# Mutational analysis of a minibinder against biotin carboxyl carrier protein

The target was the biotin carboxyl carrier protein of acetyl-CoA carboxylase from unclassified Elusimicrobiota.

Target sequence: MTNSKEQKKVDKISELYNLMIDENLEELELKDSTHHVKLRRKSAKTKPEVTPVVTKETITGTRIKSPLNGTFYRALSPQSEPFVKKGDTVEQGAVLCIIEAMKVMNEIRTEKRCRITRIFVENGKVVNVGEDMFLIELL

Starting binder sequence: SRRRYEREIRQLEIQAFRYYVEGMELKRQAEALGGAPPELQRQMRENDQAHRRTYREYEELKREAANQ

The two are predicted to dock like this:
């Protein structure tokens, strides 16, 4: 004779736990005349315990975003040097890249003297409006 | 004049870039086919030659303008 009371209890608890997860509840208490069950989730509403001071990945600086949909180019040709490289200091008005759309080249220029700290896009890849292309540090 | 050099340099710059974009398109076509058929190979060679010629003219004109 299997112990069906124990199996039903396990199944019911599993259902309650899943409900807590689905509804994002921290604590569930069920009480009737003969039973008192209290379940508590450790991380139901808690932010990740590991704080990501790893938010160092939240990089200080200004992001330069694409103003249009198109294809990102770092240079005028495969034989030429890129307009900018990581670590370069560039002056106001310097070309950073070209966004090509419908065979029209659109030069993206910096408005201010800055240092290029990161380039997010690979040469020849499509970018959408608002997509980050460069991280810069204003000087 | 300086303005004439600037316009000519810009025209060559745009033309060289158009050949570059066309070359990338031809390369993508070859990749999609798993290789380049003879006609596509010819187009790729002609494009490469045109791009190299135009880019050389662009660099030469820039050098001449810098000497003015």
């Amino acid at each position: 004779m299997t112990n069906s009371k124990e199996q039903k209890k396990v199944d019911k608890i599993s259902e309650l736990y899943n409900l807590m997860i689905d509804e994002n509840l921290e604590e569930l208490e069920l009480k009737d005349s003969t039973h008192h069950v209290k379940l508590r989730r450790k991380s139901a509403k808690t932010k990740p315990e590991v704080t990501p001071v790893v938010t160092k990945e939240t990089i200080t600086g200004t992001r330069i975003k694409s103003p249009l949909n198109g294809t990102f180019y770092r240079a005028l040709s495969p034989q030429s040097e890129p307009f900018v490289k990581k670590g370069d200091t560039v002056e106001q008005g310097a070309v950073l890249c070209i966004i090509e759309a419908m065979k029209v080249m659109n030069e993206i220029r910096t408005e201010k003297r800055c240092r290029i700290t990161r380039i997010f896009v690979e040469n020849g890849k499509v970018v959408n409006v608002g997509e980050d292309m460069f991280l810069i540090e204003l000087l | 004049s300086r303005r004439r050099y600037e316009r000519e340099i810009r025209q060559l710059e745009i033309q060289a870039f158009r050949y570059y974009v066309e070359g990338m398109e031809l390369k993508r076509q070859a990749e999609a086919l798993g290789g380049a058929p003879p006609e596509l190979q010819r187009q790729m060679r002609e494009n490469d030659q045109a791009h190299r010629r135009t880019y050389r003219e662009y660099e030469e004109l820039k050098r001449e303008a810098a000497n003015q």

All structures and changes in binding described here were predicted computationally, and none was measured in the laboratory.

## 1. R52->E

The mutant R52->E performed about as well in silico as the starting design. R52, on the binder's second helix, had only grazed the target's loop residue Q79, and the glutamate made no persistent contact with the target. This position probably lay too far toward the edge of the interface for a charge reversal to matter. The starting design was kept.

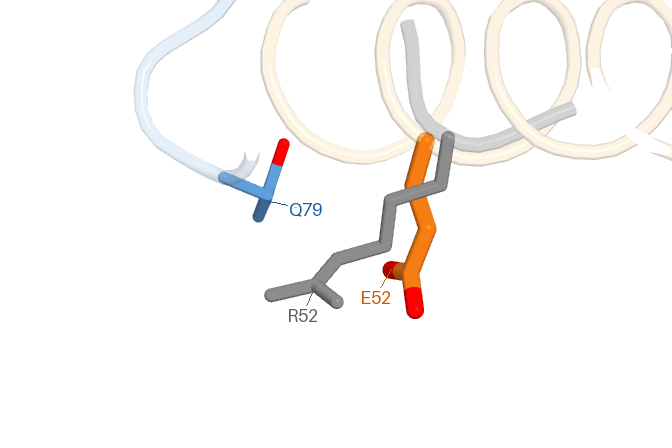
R52->E beside target Q79, with the old side chain in gray, the new one in orange and target residues in blue. In every panel, a dashed line is a polar contact in that particular model; a bond that most other predictions lack is treated as absent in the text.

## 2. Y20->F

By the model, Y20->F made the binder far less likely to bind. Y20, on the first helix, had rested against target Y73 and the loop residues L76, S77 and P78 while hydrogen bonding to target N123. The mutant could not be placed reliably on the target. Phenylalanine keeps the ring and lacks only the hydroxyl, which suggested that the bond to N123 helped anchor the binder. The mutation was discarded.

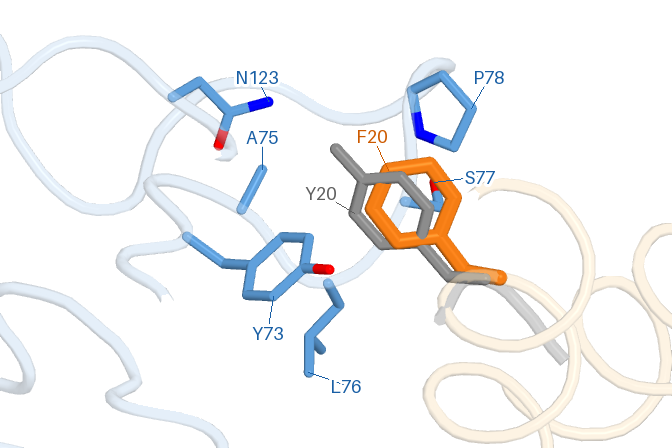
Y20->F overlaid on the earlier pose, with target Y73, L76, S77, P78 and N123.

## 3. F17->M

F17->M underperformed the starting design in silico by a wide margin. The ring of F17, on the binder's first helix, had sat among target Y73, L76, I98, M105 and E100, a largely hydrophobic patch formed mainly by strands. With methionine, the binding mode became uncertain. A flexible chain, although also nonpolar, probably could not cover this patch as a flat, rigid ring did, and F17 was retained.

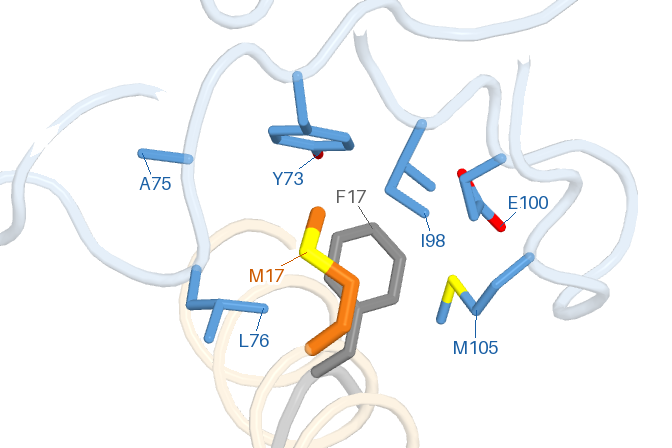
F17->M among target Y73, L76, I98, E100 and M105.

## 4. E13->D

The mutant E13->D was much less likely to bind, according to the model. In the first helix, E13 had leaned on target L76, with its negative charge close to that of target E107. Aspartate preserved the charge but gave no dependable structure for the complex. Its shorter chain may have offered less surface to L76, and it is also less favorable in a helix. The starting design remained the best design so far.

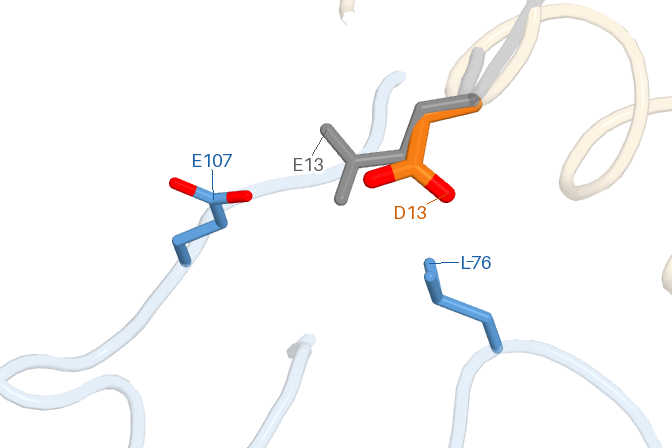
E13->D superimposed on the earlier pose, near target L76 and E107.

## 5. Y55->Q

With Y55->Q, the binder underperformed the starting design in silico. Y55 had extended from the second helix to lie against S77 in the target loop, and after its replacement the model was unsure how the two proteins met. The broad face of tyrosine may have supported this loop better than a narrow, flexible amide could. The tyrosine was kept.

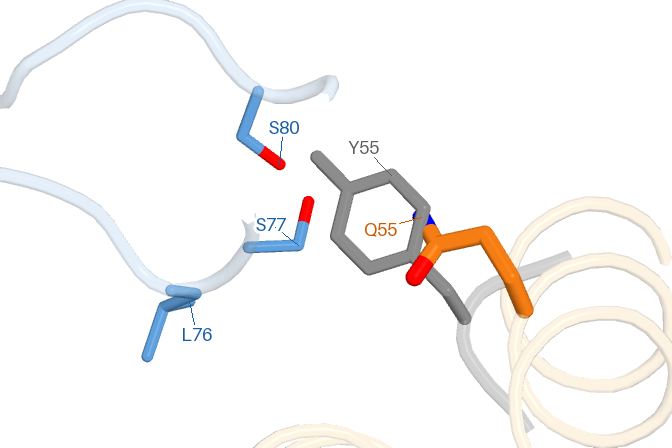
Y55->Q near target L76, S77 and S80.

## 6. R18->M

R18->M greatly outperformed the starting design in silico. R18, on the first helix, had made only glancing contact with target K103, whereas methionine settled against both K103 and target M105. The mutation removed a positive charge from beside a lysine and supplied a flexible, nonpolar chain suited to both the hydrocarbon stem of that lysine and the target methionine. Either effect could have contributed. This mutant became the best design so far, and M18 was carried forward.

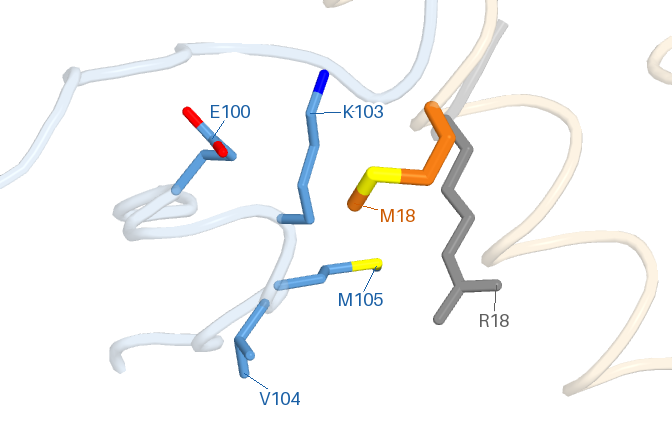
R18->M with target E100, K103, V104 and M105.

## 7. F17->E

Introducing F17->E into the M18 design left it far less likely to bind, by the model. The phenylalanine had contacted target Y73, L76, I98, E100 and M105, but no trustworthy arrangement emerged with glutamate. Besides removing the ring, the mutation would have placed a carboxylate in a mostly nonpolar site next to the acidic E100, which was probably costly. It was not carried forward.

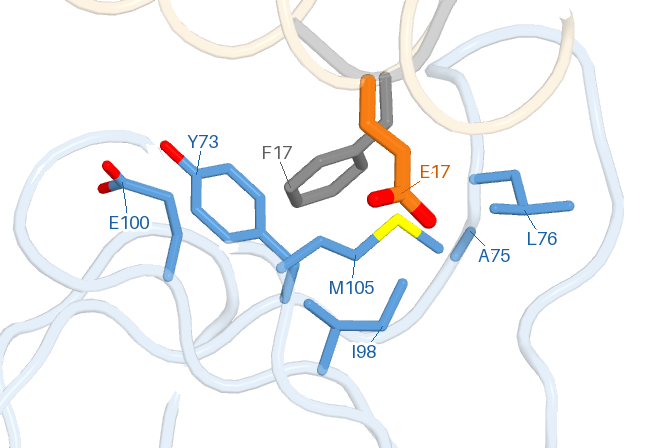
F17->E laid over the earlier pose, among target Y73, L76, I98, E100 and M105.

## 8. E13->Q

The mutant E13->Q markedly underperformed the best design so far in silico. In that design, binder E13 had touched target L76 and M105 and lain near E107. Glutamine kept the L76 contact but lost M105, which binder I14 now touched. Removing a negative charge near E107 might have been expected to help, and these small shifts did not explain the large decline. Together with E13->D, the result suggested that both the length and the charge of glutamate mattered, and E13 stayed.

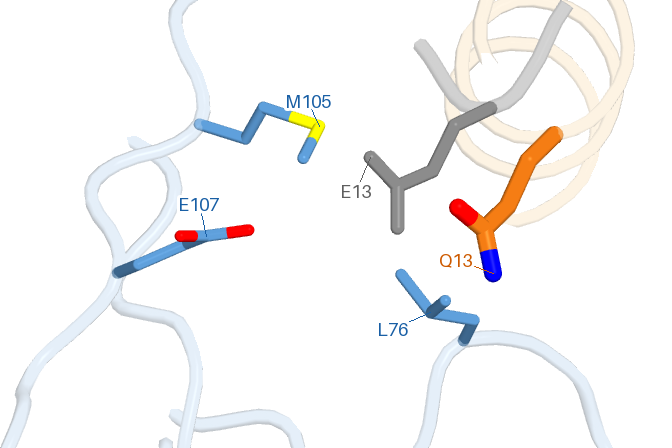
E13->Q beside target L76, M105 and E107.

## 9. F17->L

The model rated F17->L much less likely to bind than the best design so far. Where the binder's phenylalanine had spanned the target surface from Y73 and L76 to I98, E100 and M105, leucine left the binder without a well-defined position. Leucine is hydrophobic and favors helices, so those properties were evidently insufficient. Its shorter, branched side chain probably filled the site poorly, and the mutation was dropped.

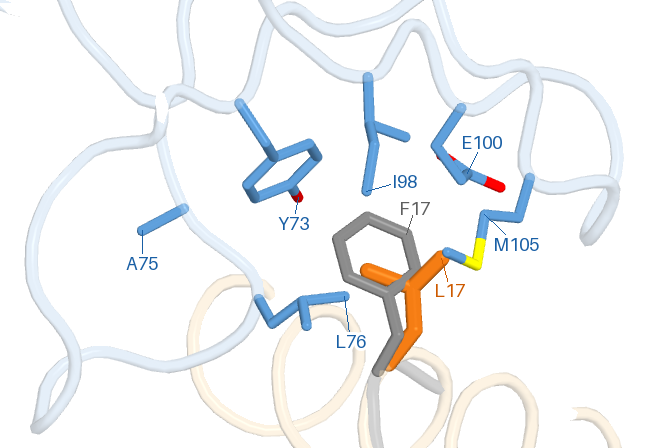
F17->L overlaid on the earlier pose, with target Y73, L76, I98, E100 and M105.

## 10. F17->M

F17->M, this time made in the M18 background, heavily underperformed the best design so far in silico. As before, the ring's contacts with target Y73, L76, I98, E100 and M105 gave way to an unreliable model of the complex. The added packing from neighboring binder M18 apparently could not compensate for the missing ring, so F17 was again retained.

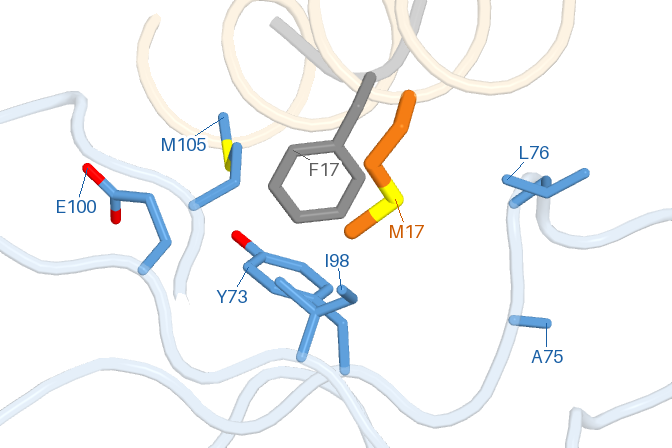
F17->M with surrounding target residues Y73, L76, I98, E100 and M105.

## 11. M18->Y

M18->Y made binding far less likely, as judged by the model. Binder M18 had lain against the target's K103 and M105. Tyrosine still pressed on K103 and formed hydrogen bonds to the backbone of both residues, but the nonpolar contact with M105 disappeared, both here and at binder E13. The new bonds apparently did not make up for this. Given the results with arginine and tyrosine, the site seemed to prefer a pliable, nonpolar side chain, and M18 was kept.

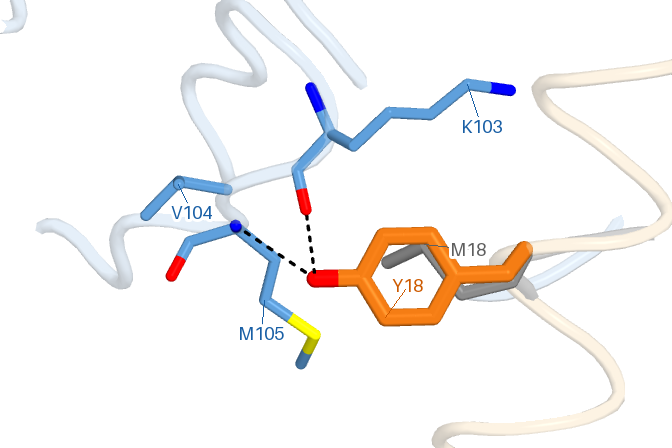
M18->Y near target K103, V104 and M105, with the old binder laid onto the new pose.

## 12. H51->N

The mutant H51->N outperformed the best design so far in silico. H51, on the second helix, had rested on target S77 and P78, while the smaller asparagine only brushed S77, P78 and Q79. Elsewhere, binder M24 gained contact with target Y73, and binder Y55 with target Q79 and S80. The benefit may therefore have been indirect, with less bulk against the loop allowing both helices to settle more closely. N51 joined M18 in the new best design so far.

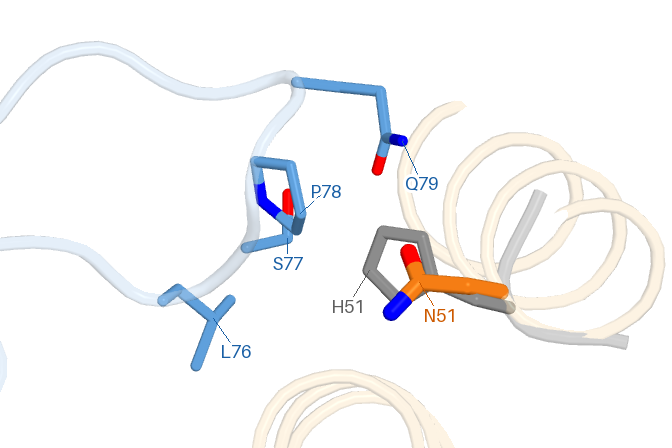
H51->N beside the target loop residues L76, S77, P78 and Q79.

## 13. A16->L

By the model, A16->L made the binder more likely to bind than the best design so far. A16, on the first helix, had scarcely reached target L76, whereas leucine fitted against both L76 and S77. Binder N51 also drew closer to target P78, and binder Y55 lost its contact with S77. The larger hydrophobic side chain probably filled unused space beside the loop and shielded more of L76 from water. The mutant, now carrying L16, M18 and N51, became the best design so far.

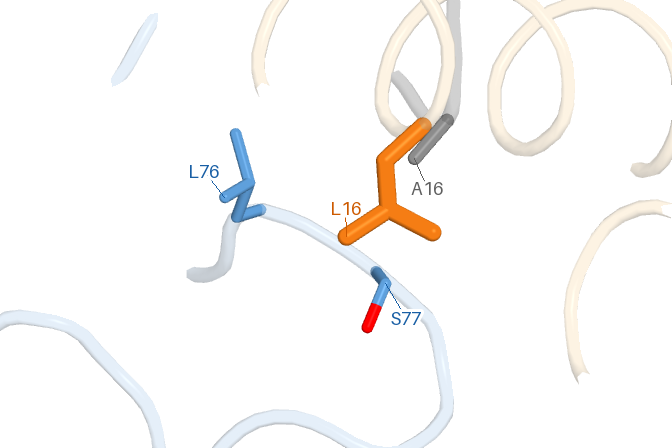
A16->L next to target L76 and S77.

## 14. F17->W

F17->W underperformed the best design so far in silico, and the gap was large. Binder F17 had remained seated among target Y73, L76, I98, E100 and M105, but with tryptophan the model found no convincing placement. The larger indole may not have fitted. Since methionine, leucine and glutamate had also fared poorly, the site appeared to favor the particular size and shape of a phenyl ring. The mutation was discarded.

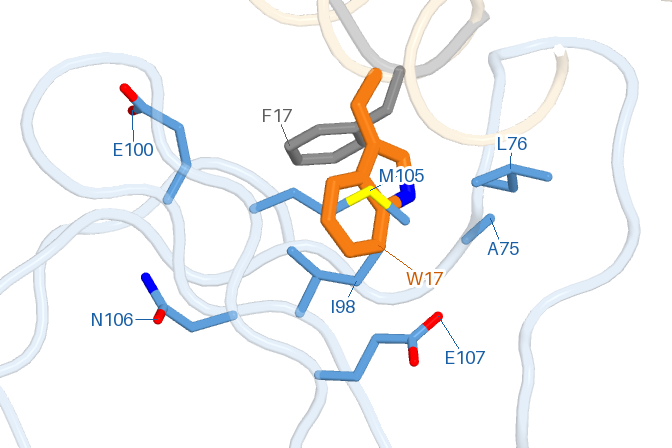
F17->W superimposed on the earlier pose, with target L76, I98, E100, M105 and E107.

## 15. Y58->H

The mutant Y58->H was about as likely to bind as the best design so far, by the model. Y58, on the second helix, had lain against target L76, which the smaller, more polar histidine only skimmed. This contact seemed to contribute little, perhaps because binder E13, L16, F17 and Y20 already surrounded L76. With no clear gain, Y58 was retained.

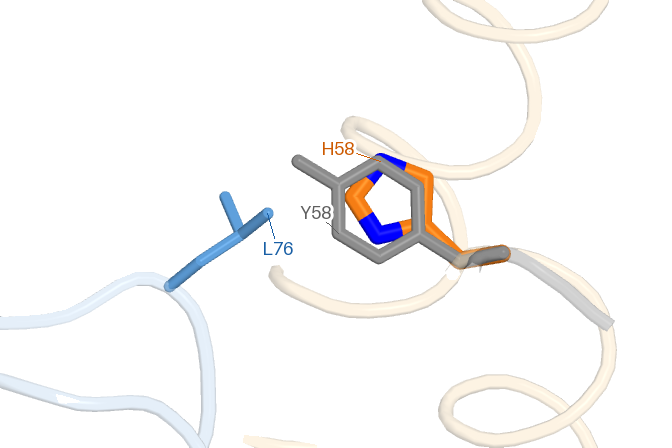
Y58->H beside target L76.

## 16. E13->I

In silico, E13->I severely underperformed the best design so far. Binder E13 had contacted target L76 despite lying near the like charge of E107, and isoleucine left the complex poorly defined. Thus neither a shorter acid, a neutral amide nor a branched hydrophobic residue could stand in for glutamate. The combination of reach and charge may have been needed, although the contacts did not reveal why. E13 was kept.

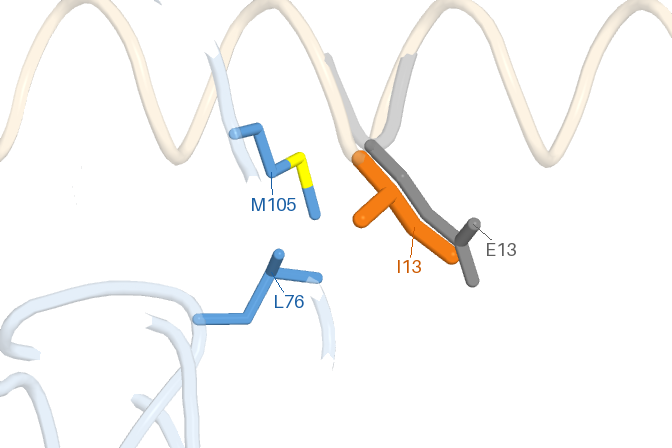
E13->I overlaid on the earlier pose, near target L76 and M105.

## 17. R10->I

The model found R10->I far less likely to bind than the best design so far. R10, on the first helix, had formed a salt bridge with E107 on a target strand. Isoleucine, short and uncharged, made no lasting contact with the target, and binder M18 also lost its contact with target K103. The salt bridge probably helped hold the helix in position along the target. The mutation was not adopted.

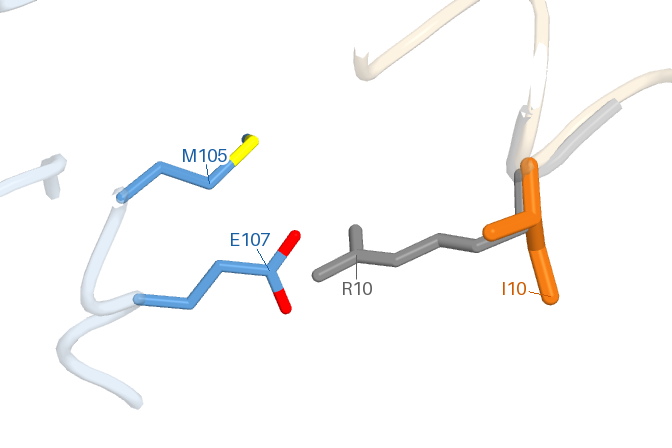
R10->I near target M105 and E107.

## Final design and requirements of the target

The best design overall was A16->L + R18->M + H51->N. It greatly outperformed the starting design in silico, and its interface was predicted with confidence.

Final binder sequence: SRRRYEREIRQLEIQLFMYYVEGMELKRQAEALGGAPPELQRQMRENDQANRRTYREYEELKREAANQ

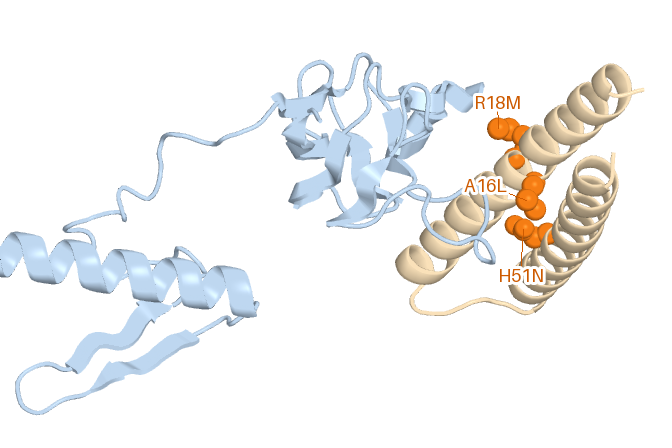
The final complex, with the target in pale blue, the binder in pale orange and side chains differing from the start as orange spheres.

The predictions favored an interface carried mainly by the binder's first helix. They called for phenylalanine at position 17, in the target patch of Y73, L76, I98, E100 and M105, and for tyrosine at 20, with its hydroxyl available to target N123. Arginine was preferred at 10, paired with target E107, and glutamate at 13 despite the nearby like charge. Around this core, the model favored nonpolar side chains: leucine at 16 against the target's L76 and S77, and flexible methionine at 18 beside its K103. Binder V21 and M24 also contacted target Y73, and binder E25 formed a salt bridge with K103, but these positions were not varied.

On the second helix, the predictions favored a small polar residue at 51 and tyrosine at 55, both along the target loop, while 52 and 58 tolerated the substitutions tried. They argued against arginine or tyrosine at 18, against losing the salt bridge at 10, and against even conservative replacements at 13, 17 and 20.